Scientist: The target is an M23 family metallopeptidase from Vibrio vulnificus: MPTESYTVAPRSFGSNRGARKYAGCDLYAKEGSRVFAMADGEIMKFYEFYGGTYALEVKHGKAVVRYGEISGRLADGVSIGAKIQQVQHIAYVGKVVLKSGWTGEMLHLEIYDGSATGILRATLSESPYQRRKDLINPTDILNMAQKRLPS

The starting design is a 90-residue minibinder: MEEDLEQAIALIEDLIKMFKADEDADEQPLGRKVFGDLGRKLKRVLSEEEFRDFQSKYRYLREYGSAEEWIRYLRRLLRRVERKLRRARQ

Predicted starting complex, target first:
Amino acid sequence: MPTESYTVAPRSFGSNRGARKYAGCDLYAKEGSRVFAMADGEIMKFYEFYGGTYALEVKHGKAVVRYGEISGRLADGVSIGAKIQQVQHIAYVGKVVLKSGWTGEMLHLEIYDGSATGILRATLSESPYQRRKDLINPTDILNMAQKRLPS
Amino acid sequence: MEEDLEQAIALIEDLIKMFKADEDADEQPLGRKVFGDLGRKLKRVLSEEEFRDFQSKYRYLREYGSAEEWIRYLRRLLRRVERKLRRARQ
């Protein structure tokens, strides 16, 4: 798991951008890299993101994690409603391909603690993160998950 | 001129799609590259006054803009560039 990209601005949670704060974190990863579940959970939603990539929303206990910029190919046995286990292979990192010809490869993560419900996009104009109010800093959770994964 | 206008349209359309998916698209490494390329194209095809307006809006929205505000501005910019392309093709 590429850890250096999520602790350094501008790719870190809460990085300053004037009156706004960066809502998630990005991890450097090559297209086709396997994405493993952070914890036991259930697949809630799978939908198009942008540039030929997708997003997967997974409920881990009370929390919801959005695994963004993944490919359209999910791991075997992974579909909406599926129960998954910690460290289970669930998806692949995708490659953004834009109409202009620009491309990019990374994993985008957002974590929500579950104290709210509904869609993850913020509707509140005053939120610096412009996300659902239960958005939390993913850094500590990623650090804990990294310690559990083999090198 | 015409090629730059066509490329600017594609870049603007890409940014609109990115903001629909990611409120922080302007801070993403890819988004910064796309905006950089857009700026270069716009400098060649916009009047000096129009380009200064773009620069001013960009700086403001980077600091204060929601994705909705970004999309609203980008759609307005898109219409302007499309009009310029139609004139260039006449």

What is the site like?

Colleague: The target offers arginines R17, R20 and R131, aromatics F49 and Y50, and a stretch from V96 to G104 that includes W102. The binder meets them mainly with helix 1, helix 2 and the acidic loop between. All structures and outcomes here are computed, not measured.

Scientist: Is the M18Y mutant predicted to bind less well than the starting design?

Colleague: Yes, far less well. Binder M18, in helix 1, rests against target Y50. With tyrosine there is no reliable placement of the binder, perhaps because a rigid ring fits poorly where flexible methionine can adapt.

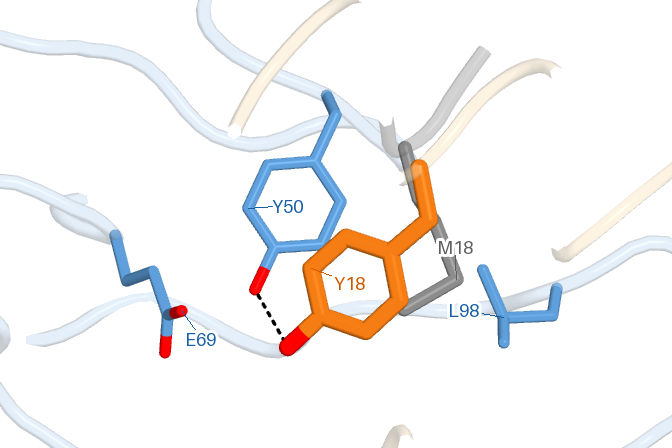
M18Y near target Y50, E69 and L98, with the old side chain gray, the new one orange and target residues blue. Dashes in these pictures mark polar contacts in a single prediction; the discussion ignores those that don't recur across predictions.

Scientist: Would E27K/D37L be expected to help or hurt the interaction?

Colleague: Hurt, badly. Binder E27, in the loop, forms a salt bridge with target R17 and touches Y22, while binder D37, in helix 2, hydrogen-bonds to target W102. The edits reverse one charge and remove another, leaving no convincing complex. This mutant alone cannot apportion the blame.

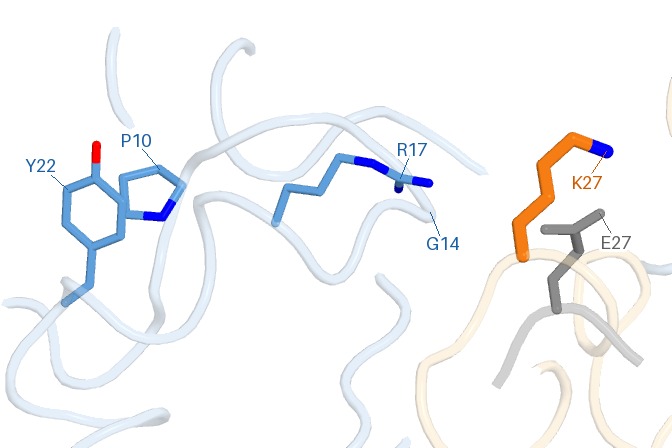
E27K with target P10, G14, R17 and Y22.

Scientist: Does E27K alone weaken or strengthen the modelled association?

Colleague: It strengthens it, and this becomes the working design. Lysine gives up the salt bridge and sits near the like charges of target R11 and R17, so its own contacts don't explain the gain. Elsewhere, binder R62 no longer lies near target R17, and binder E68 reaches target S127. The result also suggests that D37L did the earlier damage, since leucine cannot hydrogen-bond to the tryptophan.

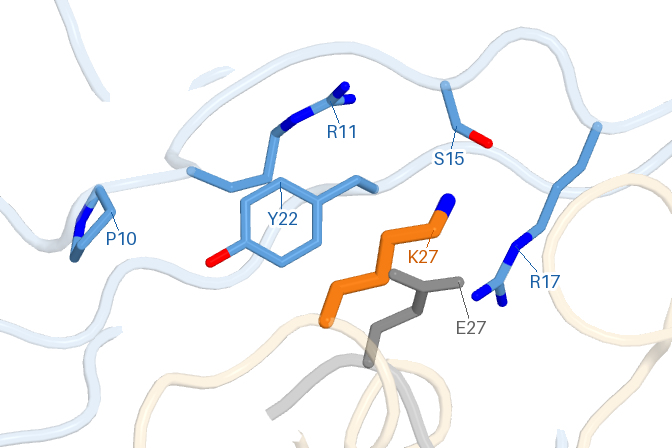
E27K with target P10, R11, S15, R17 and Y22.

Scientist: Would D24V count as a predicted affinity-maturing change?

Colleague: No, it erodes predicted affinity severely. Binder D24, in the loop, pairs with target R17 and R131 and hydrogen-bonds to the backbone of A23. Valine keeps only the contact with target Y22, and the binder shifts position. The carboxylate probably anchors the loop between the arginines.

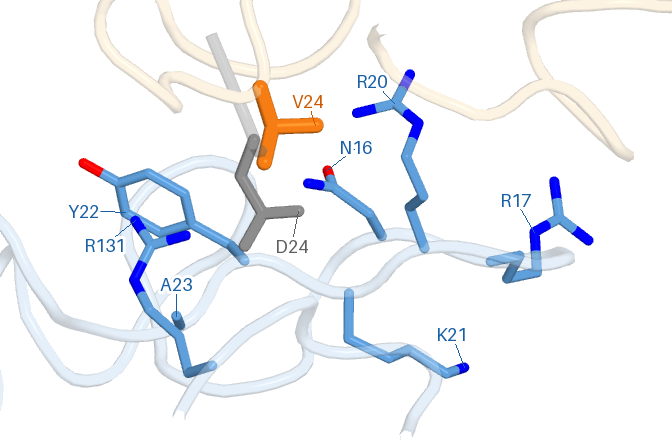
D24V with target N16, R17, R20, K21, Y22, A23 and R131.

Scientist: Is D14E/A21I predicted to bind less well than the working design?

Colleague: Yes, much less well. In helix 1, binder D14 hydrogen-bonds to target S100 and the backbone of K99 and S100, while binder A21 nestles against target F49 and Y50. The mutant has no dependable docking. Glutamate may overreach, isoleucine may crowd the rings, or both.

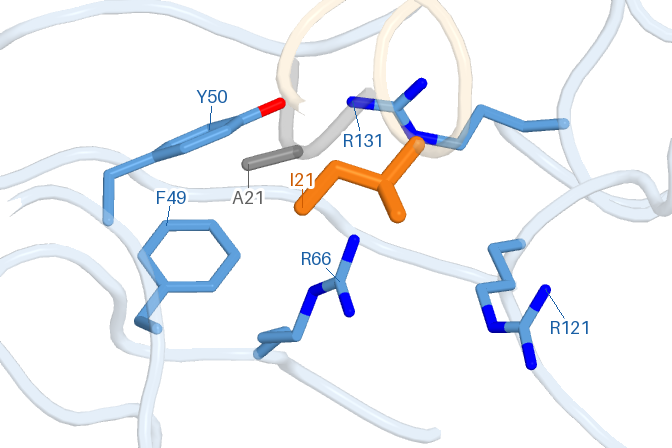
A21I with target F49, Y50, R66, R121 and R131.

Scientist: Should D22G help or hurt, by the predictions?

Colleague: Hurt, by a wide margin. Binder D22, in the loop, forms a salt bridge with target R131, despite lying near the target's acidic D26 and E110. Glycine offers R131 only a backbone hydrogen bond, and the binder moves. The lost charge pair, or a floppier loop, may outweigh any relief from repulsion.

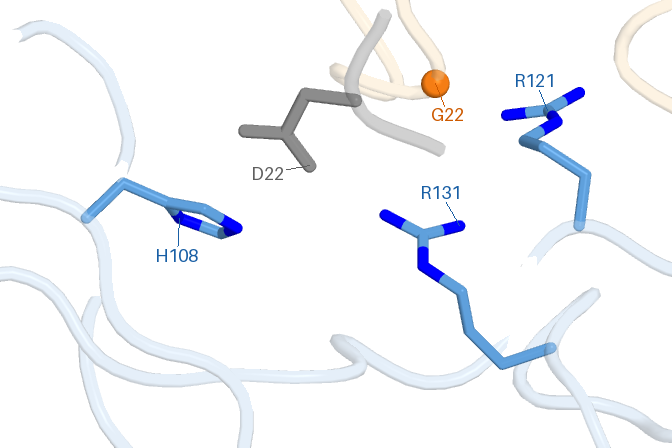
D22G with target H108, R121 and R131.

Scientist: Does D14S weaken or strengthen the computed association?

Colleague: It weakens it greatly, leaving the binder's placement uncertain. Serine is shorter and uncharged, and probably cannot reproduce aspartate's hydrogen bonds around target K99 and S100. Here the edit stands alone, so position 14 itself matters.

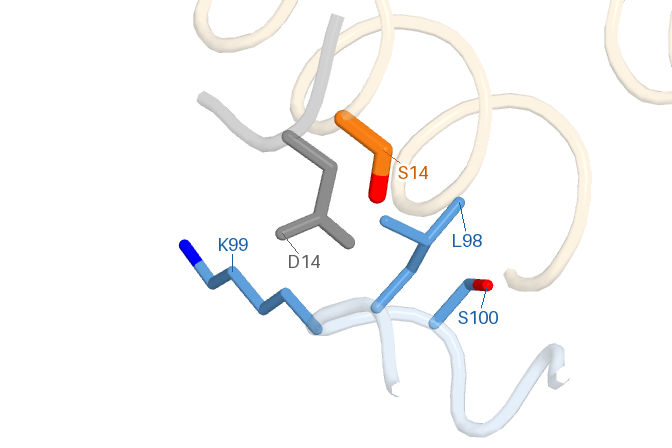
D14S with target L98, K99 and S100.

Scientist: Would A21G/D37V be expected to mature affinity?

Colleague: No, predicted affinity falls steeply, and no trustworthy complex emerges. Glycine removes the methyl group facing target F49 and Y50, and valine's side chain cannot hydrogen-bond to target W102. Both also favor helices poorly, and either could be responsible.

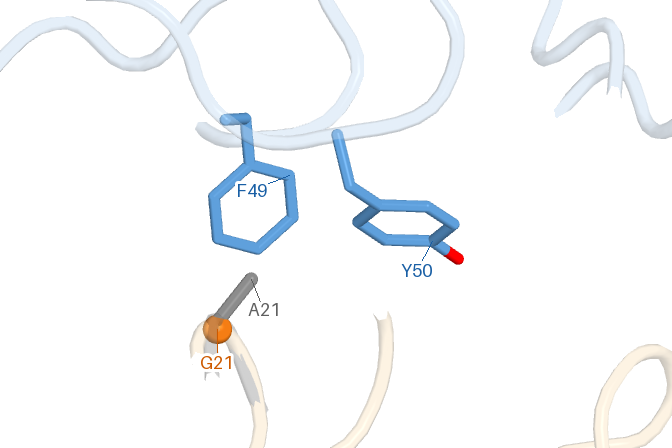
A21G, from the mutant laid onto the earlier design's pose, with target F49 and Y50.

Scientist: Does K17S/A67G bind less well than the working design in the predictions?

Colleague: No, it is predicted to bind better, and both edits join the working design. Binder position 17, in helix 1, only grazes target Y50 as either lysine or serine. In helix 4, binder A67 lies against target Y129, which glycine hardly reaches. Binder D24 gains contact with target A23, but a salt bridge and a hydrogen bond disappear elsewhere. The contacts give no clear reason, and neither edit can take the credit alone.

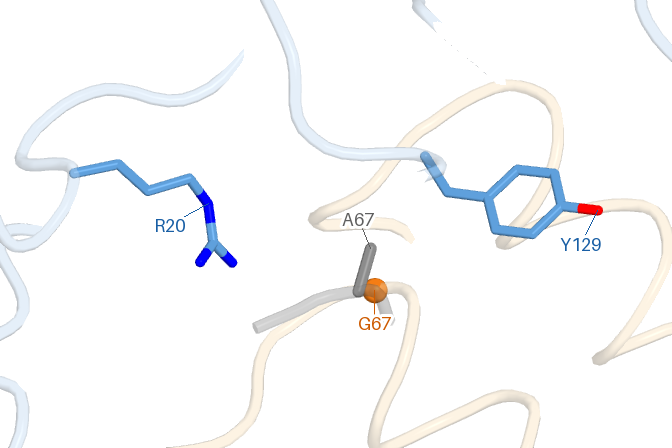
A67G with target R20 and Y129.

Scientist: Would A21R help or hurt the modelled interaction?

Colleague: Hurt, considerably. Arginine still lies against target F49 and Y50 and adds a hydrogen bond to F49's backbone, but the binder's backbone bond at this position switches from target R66 to R121. Binder D24 loses contact with target A23, and binder P29 with target M106. A long side chain may keep the rest from seating closely.

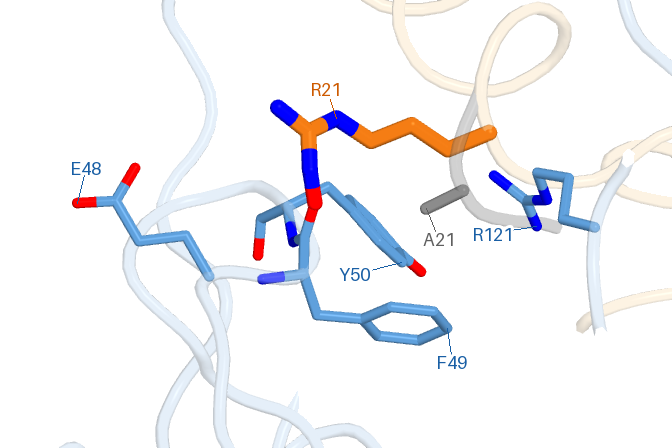
A21R with target E48, F49, Y50 and R121.

Scientist: Is Q28S predicted to weaken or strengthen the association?

Colleague: To strengthen it, so it enters the working design. Binder Q28, at the loop's end, presses against target D26, whereas serine scarcely reaches it. Neighboring binder P29 gains contact with target Y28, so the smaller side chain may let the start of helix 2 settle better.

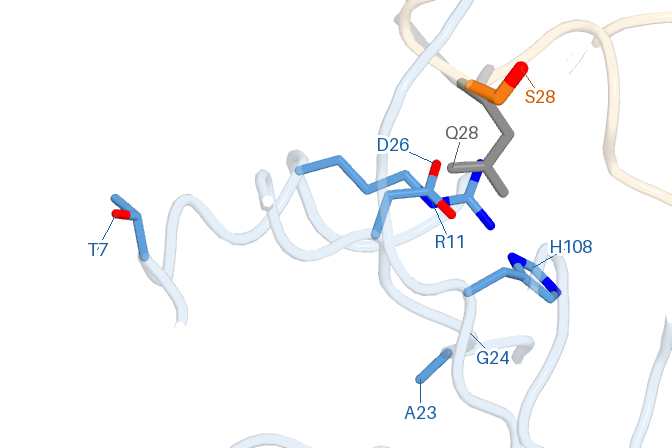
Q28S with target T7, R11, A23, G24, D26 and H108.

Scientist: Would E23A be an affinity-maturing change in the predictions?

Colleague: No, predicted affinity stays about flat, and the working design keeps E23. That loop glutamate forms a salt bridge with target R20 and contacts Q130 and R131, all of which alanine merely brushes. Binder D26 picks up a salt bridge to target R20, which may compensate.

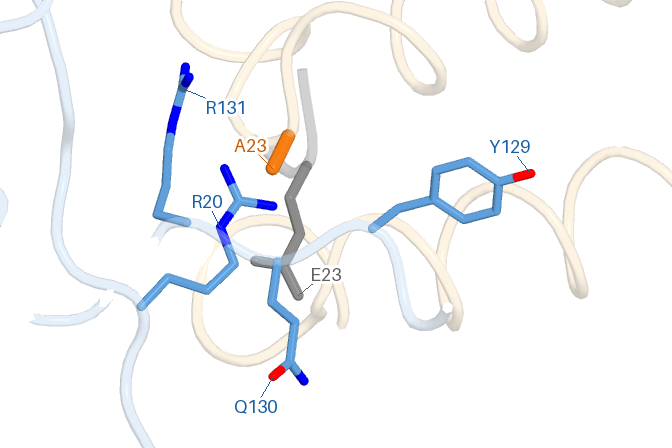
E23A with target R20, Y129, Q130 and R131.

Scientist: Is D24E/V34N expected to bind less well than the working design?

Colleague: Yes, far less well. Glutamate at binder position 24 keeps the salt bridge to target R131 but loses the one to R17. In helix 2, binder V34 sits against target W102, with which polar asparagine makes little contact. Either the longer acid or the lost hydrophobic packing could explain the drop.

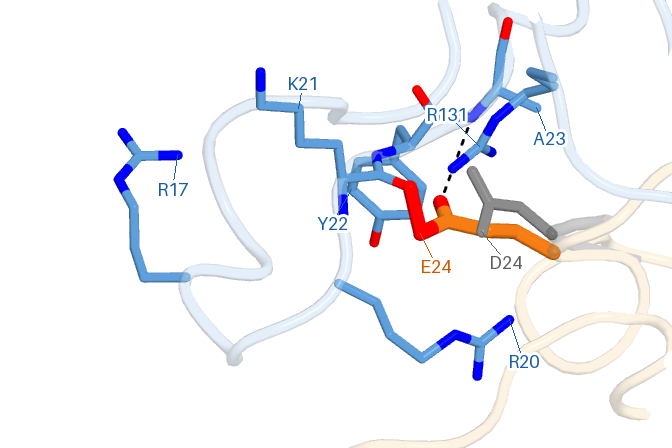
D24E with target R17, R20, K21, Y22, A23 and R131.

Scientist: On the current working design, would M18Y be predicted to help or hurt?

Colleague: Hurt, heavily again. This time tyrosine does lie against target Y50, as methionine does, but binder A10 and E13 lose their contact and salt bridge, respectively, with target K99. The bulkier ring may pry helix 1 away from that loop.

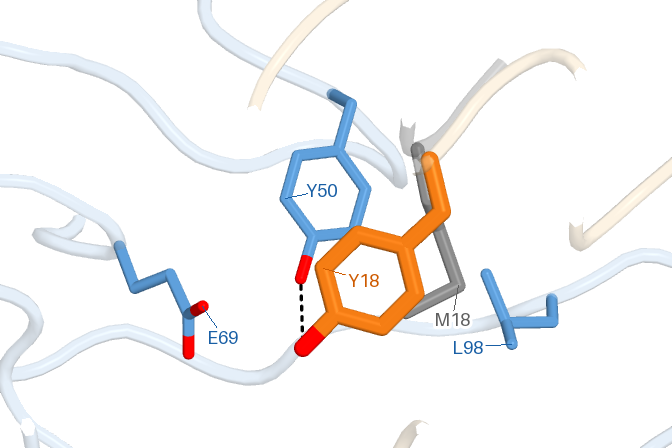
M18Y with target Y50, E69 and L98.

Scientist: Does G67E weaken or strengthen the computed association?

Colleague: It weakens it sharply. Binder G67 only skims target P128 and Y129. Glutamate engages target Q130, but the binder shifts, and its K20 loses target Y129 while its A21 loses the backbone bond to target R66. With alanine and glycine both accommodated, this spot seems to suit small residues.

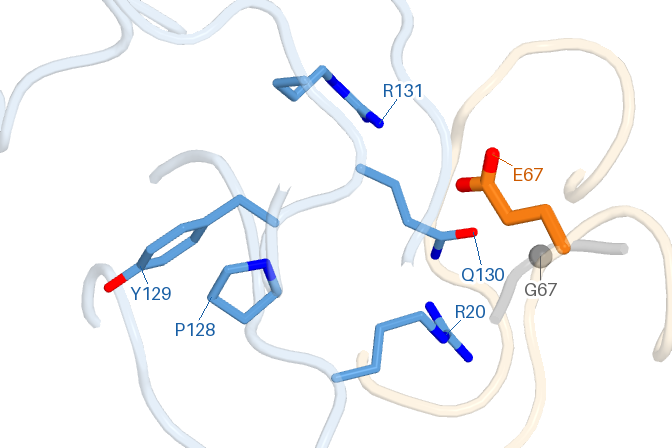
G67E with target R20, P128, Y129, Q130 and R131.

Scientist: Which design comes out best overall?

Colleague: K17S/E27K/Q28S/A67G, which has a confidently modelled interface and is predicted to bind far better than the start: MEEDLEQAIALIEDLISMFKADEDADKSPLGRKVFGDLGRKLKRVLSEEEFRDFQSKYRYLREYGSGEEWIRYLRRLLRRVERKLRRARQ

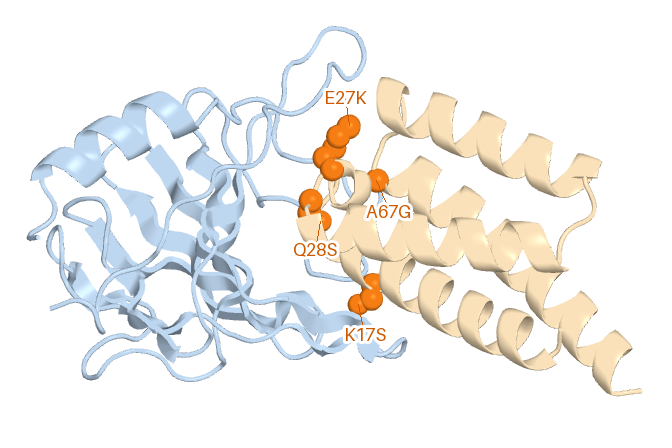
The whole final complex, with the target pale blue, the binder pale orange and side chains that differ from the start as orange spheres.

Scientist: So what does this target want from a binder?

Colleague: In helix 1, the predictions favor aspartate at 14 for the target's K99 and S100, methionine at 18 against Y50, and alanine at 21 against F49 and Y50. In the loop, they favor aspartates at 22 and 24, both pairing with target R131 and the latter also with R17. Helix 2 lays P29 and L30 on largely hydrophobic target residues, and V34 and D37 on target W102, though the first pair is untested and the second was edited only in combinations.

Not every salt bridge is needed: binder position 23 tolerates alanine, and 27 does better as lysine. The predictions also favor serine at 28 and, as a pair, serine at 17 with glycine at 67. They argue against bulkier residues at 18, 21 and 67, and against removing the carboxylates at 14, 22 and 24.